# Recognition of a Treponema anti-sigma factor antagonist by a nanobody

The target is an anti-sigma factor antagonist from Treponema, possibly a single domain of the protein. Its binding site combines helical surfaces with neighboring loops and offers aromatic, aliphatic and polar side chains.

Target sequence: MTITENKSSNSLELVISGRLDTGTAPELEAKLKQIDKDTQTLYLNLQNIQYISSAGLRVVLLAHKLMLPTGGKMIIRSPSAFTKQVLEATGMDSILTVE

Starting nanobody (VHH): QVQLVESGGGLVQAGGSLRLSCTASGRTSGTLYMAWFRQAPGKEREFLATVIWSNGKTYYMDSVKGRFTISRDKGKNTVYLQMDSLKPEDTAVYYCTAMLGGEDLPEYWGQGTQVTVSS

Co-folded model of the target and the binder:
């Protein structure tokens, strides 16, 4: 798994590649816990994610929850068709903002 | 608990075919998807294909698209991987996995089945 950070004045984009599963999710979680408190918008760009498991979904939900106390938001970018089906099947599409 | 058991692996000549099966037993209600992975010696585990359990939609990595076909039989709680036009590079241990619904979204893995493709 690779994570690329694209920072602007009030936003952060994490471009994530590979798999989001039990073996890789902790790396993303560690990155999320280090996000500057001043971040207003967090983008998770999933265009290069081919597979997501329950552990990956929990980290995506964590990203959403981490942004709530600061009044910010988390936005998912470009999920694959499979990832979209998983988000719908778990009901997360009703909670998360997907672009 | 859910147990996943793969079968159908073995030795096959290049250009040949194999059909892998993975049967789920136990508390399998609420399965969201089942998928196939493989791992060659010294390499990272590789996702191959998945099927959404409720609607049967399938998704493939480009590396196997057109050669491998995933399918499911809901009545037998079984997912299949039909592997055609096999190459020596397909030699690996093949694993199935399942993700179930519910609050914890439990994930299960099989023990794997060896596929060896000789030239």
């Amino acid at each position: 798994m690779t994570i690329t950070e694209n920072k602007s004045s009030n936003s952060l984009e994490l471009v994530i590649s590979g798999r989001l599963d039990t073996g890789t999710a902790p790396e993303l979680e560690a990155k999320l816990k280090q996000i500057d408190k001043d971040t207003q918008t967090l983008y998770l760009n999933l265009q290069n994610i081919q597979y997501i498991s329950s552990a990956g979904l929990r980290v995506v939900l964590l990203a959403h929850k981490l942004m709530l106390p600061t009044g910010g938001k988390m936005i998912i970018r470009s999920p694959s068709a499979f990832t979209k089906q998983v988000l719908e099947a778990t009901g997360m599409d009703s909670i998360l903002t997907v672009e | 608990q859910v147990q996943l058991v793969e079968s159908g692996g073995g030795l096959v000549q290049a250009g040949g075919s194999l059909r892998l099966s993975c049967t789920a037993s136990g508390r399998t209600s609420g399965t969201l998807y089942m998928a196939w992975f493989r791992q060659a010696p010294g390499k990272e585990r590789e996702f191959l294909a998945t099927v959404i359990w409720s609607n049967g939609k399938t998704y493939y990595m480009d590396s196997v698209k057109g050669r491998f076909t995933i399918s499911r039989d809901k009545g037998k709680n079984t997912v299949y991987l039909q592997m055609d036009s096999l190459k020596p590079e397909d030699t690996a241990v093949y694993y199935c996995t399942a993700m179930l619904g519910g609050e914890d979204l439990p994930e299960y893995w099989g023990q794997g089945t060896q596929v060896t493709v000789s030239s």

Numbering runs sequentially along each chain, without an antibody scheme. No experimental data underlie the structures or binding outcomes; both are predictions. Each candidate is made from, and compared with, the template, the best design up to that point.

## A35Q + D104Y

A35Q + D104Y is predicted to strongly disfavor binding. In the template, CDR1 residue A35 grazes target Y51, and the backbone of CDR3 residue D104 hydrogen-bonds to target R58. Both replacements add bulk, but the candidate has no reliable pose, so neither can be singled out.

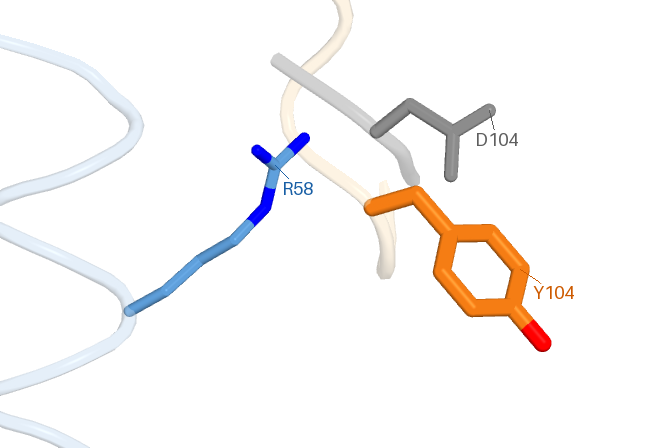
D104Y beside target R58, with the old side chain gray, the new one orange and the target blue. In every panel, a dashed line is a polar contact in that particular model; the text counts only contacts that most of the models share.

## Y33R + M99P

With Y33R + M99P, the modelled binder appears to bind far less tightly. Y33 in CDR1 ordinarily lies against target Y51, F82 and V86 and hydrogen-bonds to target Y51 and the I52 backbone. M99 in CDR3 covers target S53, S54 and L57. No dependable pose emerges; either the new charge or proline's backbone constraint could be responsible.

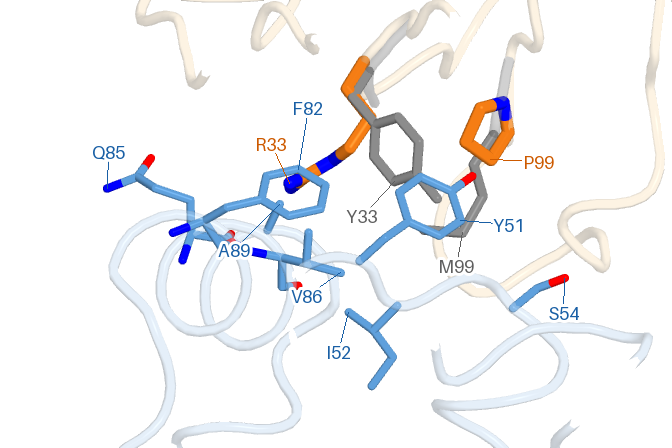
Y33R + M99P laid onto the template's pose, with target residues including Y51, F82 and V86.

## T50P + D104N

Under T50P + D104N, predicted affinity moves upward. Proline in CDR2 rests on target F82, as threonine did, and asparagine keeps the backbone hydrogen bond to target R58. The differences lie elsewhere: binder L32 reaches target A89, framework F47 reaches target F82, and binder E107 bonds to the target S54 backbone, while binder Y33 loses its bond to the target I52 backbone.

Proline's nonpolar ring may suit the aromatic surface, although this candidate cannot separate the mutations. The pair enters the template.

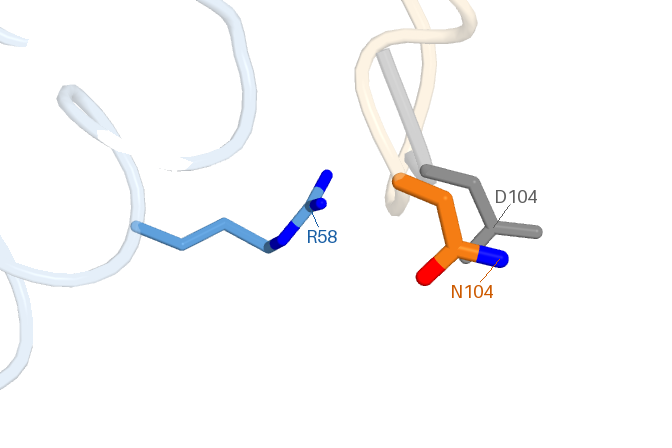
D104N beside target R58.

## T97N + N104K

For T97N + N104K, the predicted direction of binding is essentially level. CDR3 residue 97 goes from brushing target Y51 to having no stable contact. Lysine at 104 only skims target R58, without the backbone bond, and binder Y33 loses touch with target Y51. These contacts do not explain the unchanged outcome. The template stands.

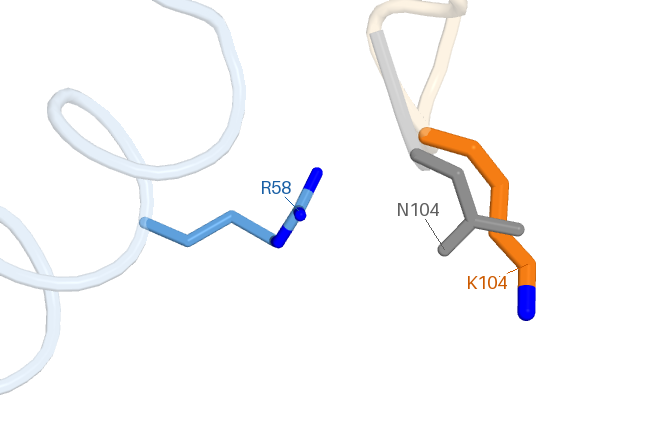
N104K beside target R58.

## Y59M

The prediction for Y59M is that it reduces binding. Tyrosine in CDR2 spans target A81, F82 and Q85, whereas methionine reaches only F82. A broad ring probably covers this helical face better than a narrow, flexible chain, and Y59 stays.

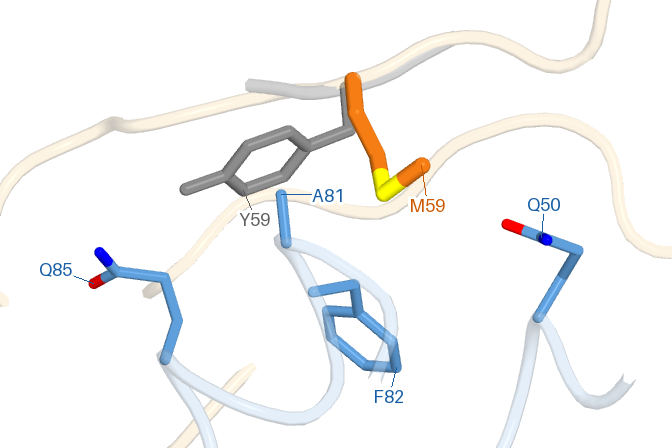
Y59M among target Q50, A81, F82 and Q85.

## Y33R

Y33R alone is predicted to strongly disfavor binding. No credible pose replaces the one in which tyrosine bonds to target Y51 and nestles among Y51, F82 and V86. A charged group is probably ill suited to this largely nonpolar pocket. The mutation could by itself account for the outcome of Y33R + M99P, leaving that proline's effect unknown.

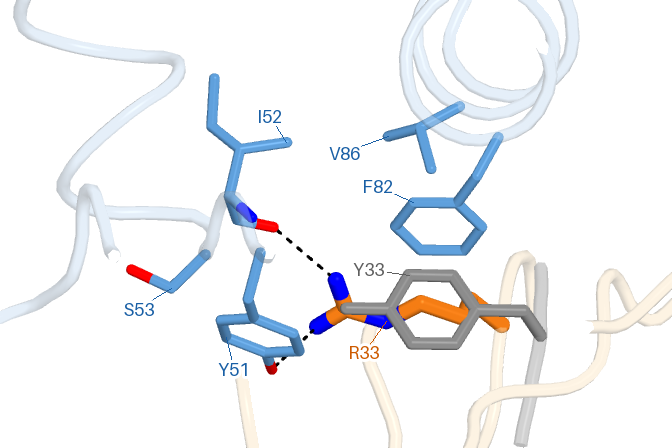
Y33R among target Y51, I52, S53, F82 and V86.

## Y33L + N104Y

With Y33L + N104Y, the binder is expected to bind much less tightly. Leucine retains target V86 but gives up Y51 and F82. Tyrosine at 104 keeps the backbone bond to target R58 and also leans against that residue. Binder L32 gains target T90, while binder F47 and Y59 lose target Q50 and A81, respectively.

The lost contacts suggest that position 33 needs more than hydrophobicity, although N104Y may share the blame.

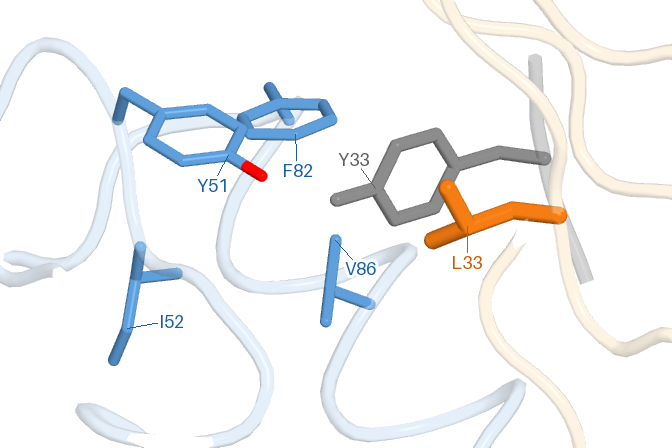
Y33L among target Y51, I52, F82 and V86.

## L32I

Under L32I, computed affinity rises. In CDR1, leucine touches target A89, and its isomer extends that contact to T90. Binder Y33 recovers its bond to the target I52 backbone, while binder M99 loses target S53. Branching nearer the backbone plausibly fits this stretch of helix better and helps seat the adjacent tyrosine. I32 joins the template.

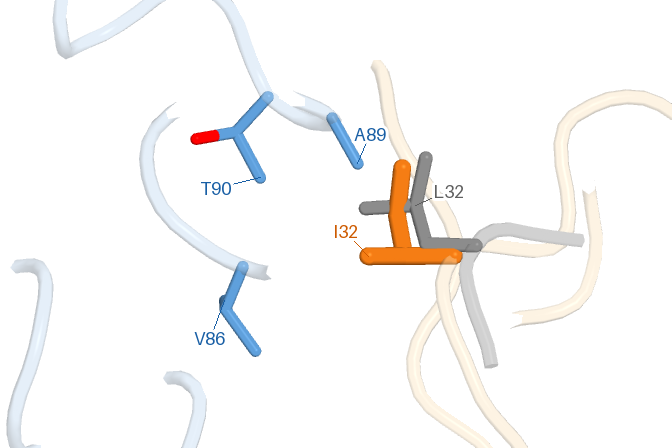
L32I beside target V86, A89 and T90.

## I52Q

For binder mutation I52Q, predicted binding heads sharply downward. Isoleucine in CDR2 meets target F82 and Q85; glutamine keeps only Q85. The losses spread: binder I32 leaves target T90, binder F47 leaves target F82, and binder N55 no longer bonds to target Q85.

New contacts from binder Y59 to the target Q50 backbone and from binder M99 to target S53 do not compensate. A polar amide seems to disrupt the nonpolar cluster around target F82.

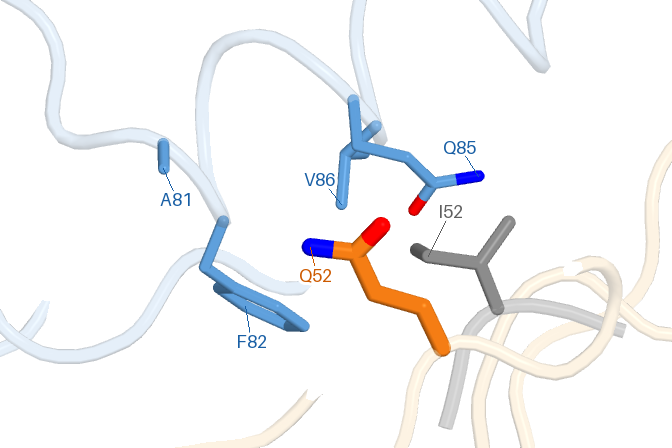
Binder I52Q beside target A81, F82, Q85 and V86.

## Y59K + N104L

The predicted call on Y59K + N104L is reduced binding. Lysine retains target F82 but trades A81 and Q85 for Q50, bonding to its backbone. Leucine preserves the backbone bond to target R58. Binder F47 loses target F82, and binder N55 loses its bond to target Q85. As with Y59M, poorer coverage of the helix is a likely cause, though N104L is not tested alone.

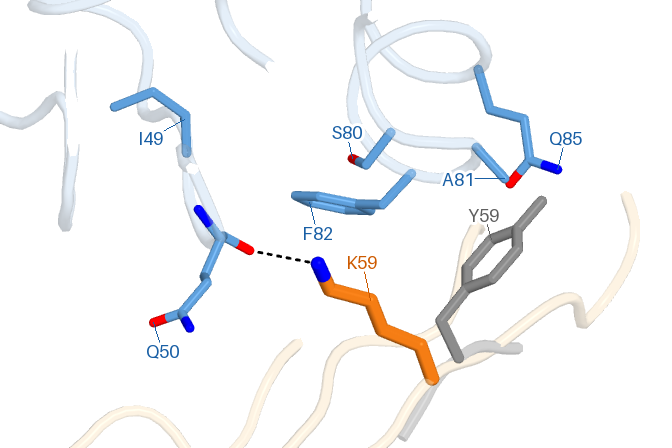
Y59K with target residues including Q50, A81, F82 and Q85.

## K57Q + N104D

K57Q + N104D has a roughly neutral influence on predicted binding. CDR2 residue 57 exchanges simple contact with target Q85 for a hydrogen bond, and aspartate keeps the backbone bond to target R58. Neither is adopted. Since restoring D104 carries no evident cost, T50P may explain the earlier paired gain, unless K57Q masks a loss here.

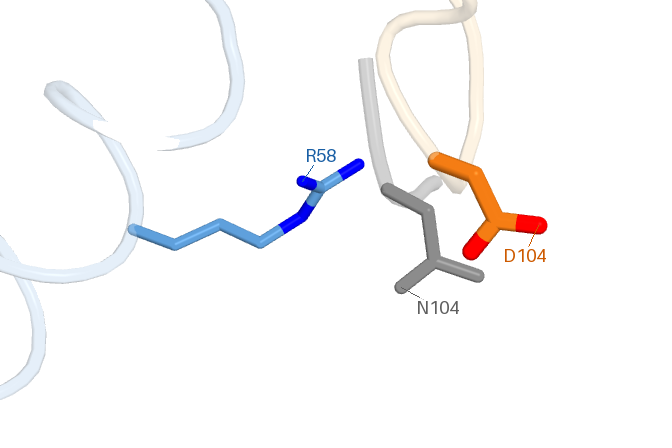
N104D beside target R58.

## L105T

With L105T, the modelled binder appears to bind more tightly. Leucine in CDR3 lies against target S54 and L57, its backbone bonded to S54. Threonine gives up that packing, but its backbone bonds to both target S54 and R58, while binder N104 releases R58.

Binder M99 shifts from target L57 to S53 and V86, framework F37 meets target R19, and binder E107 loses its bond to the target S54 backbone. The smaller residue probably lets the loop settle differently against the helix. T105 is carried forward.

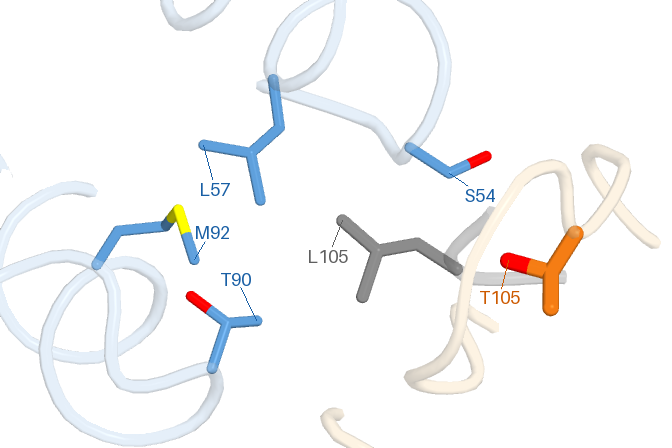
L105T beside target S54, L57, T90 and M92.

## I32Y + T105V

Under I32Y + T105V, predicted affinity falls steeply. The template's I32 fits against target A89 and T90, and its T105 backbone bonds to target S54 and R58, but the candidate has no trustworthy pose. Tyrosine may be too large, or valine may lack a useful hydroxyl; the pair cannot distinguish these explanations.

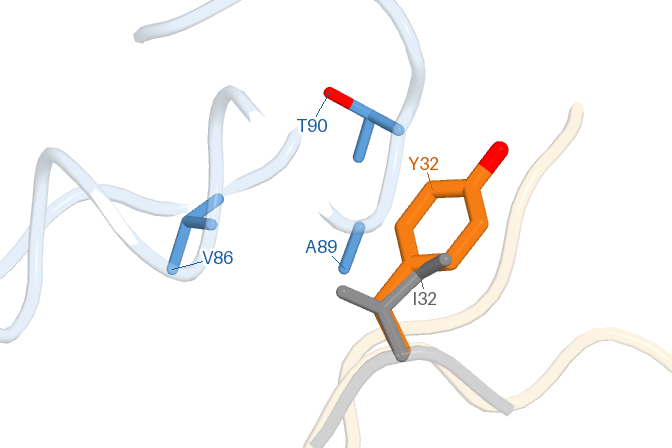
I32Y beside target V86, A89 and T90.

## E107H

For E107H, the predicted direction is downward. In the current template, this CDR3 glutamate nests against target T22 and S53, hydrogen-bonding to both side chains and the T22 backbone. Histidine still touches S53 but abandons T22 and bonds to target Y51 instead.

Binder M99 moves from target S53 toward L57, and binder F37 loses target R19. Binder T105 lies against target S54 but loses its bond to R58. A carboxylate seems better matched to the hydroxyl and backbone donors here, so E107 remains.

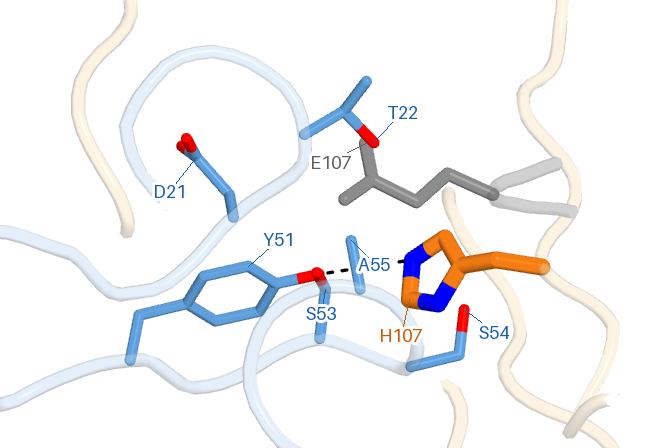
E107H with target residues including T22, Y51 and S53.

## P106L + E107S

The prediction for P106L + E107S is reduced binding. CDR3 residue 106 makes only glancing contact with target S54 in either form. Serine bonds to target S54 but leaves T22 and S53. Binder T105 exchanges its backbone bond to target S54 for packing, and binder M99 gains target L57. Serine is probably too short to replace glutamate, although removing proline may also loosen the loop.

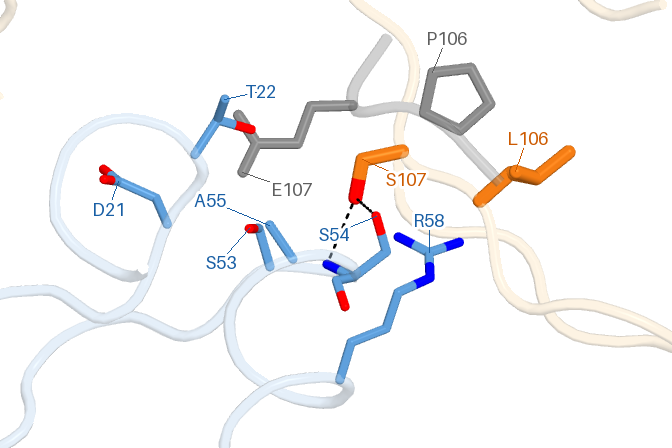
P106L + E107S with target residues including T22, S53 and S54.

## M99Y

M99Y is predicted to strongly disfavor binding. Methionine fits among target S53, S54 and V86, whereas tyrosine lies on S54 and L57. Binder F37, F47 and T105 lose target R19, F82 and R58, respectively. Such scattered losses suggest that the rigid ring displaces the binder where a flexible chain can adapt. The template is retained.

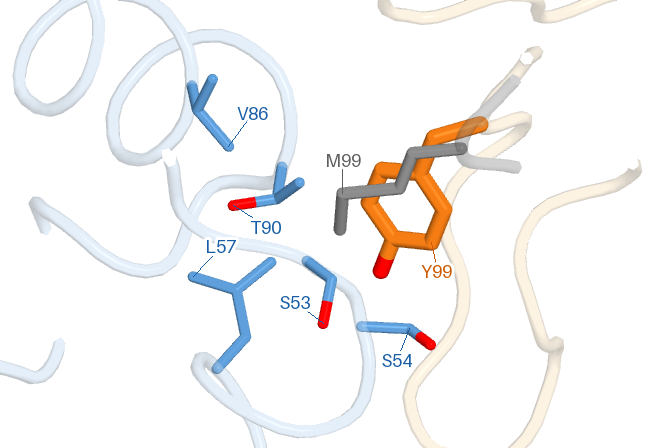
M99Y among target S53, S54, L57, V86 and T90.

## What the target asks of a binder

The best design carries L32I + T50P + D104N + L105T. It is predicted to bind far better than the starting nanobody, with a confidently modelled interface.

Final sequence: QVQLVESGGGLVQAGGSLRLSCTASGRTSGTIYMAWFRQAPGKEREFLAPVIWSNGKTYYMDSVKGRFTISRDKGKNTVYLQMDSLKPEDTAVYYCTAMLGGENTPEYWGQGTQVTVSS

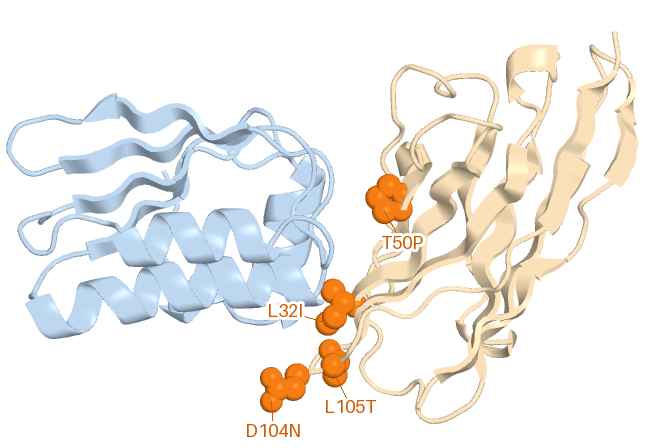
The final complex, with the target pale blue, the binder pale orange and the side chains that differ from the start as orange spheres.

The predictions favor close, largely nonpolar coverage of target Y51, F82 and V86. Binder Y33 supplies both a ring and hydrogen bonds, while binder F47, P50, I52 and Y59 surround target F82. Alongside them, branched I32 fits target A89 and T90, and binder N55 bonds to target Q85.

In CDR3, they favor flexible methionine at 99, threonine at 105 with its backbone bonded to target S54 and R58, and glutamate at 107 facing target T22 and S53. Position 104 appears more permissive, accepting aspartate, asparagine or lysine in the combinations tried.

The changes to avoid, by these predictions, are a charged arginine at binder position 33, a polar amide at 52, loss of the ring at 59, a bulky aromatic at 99 and removal of the carboxylate at 107.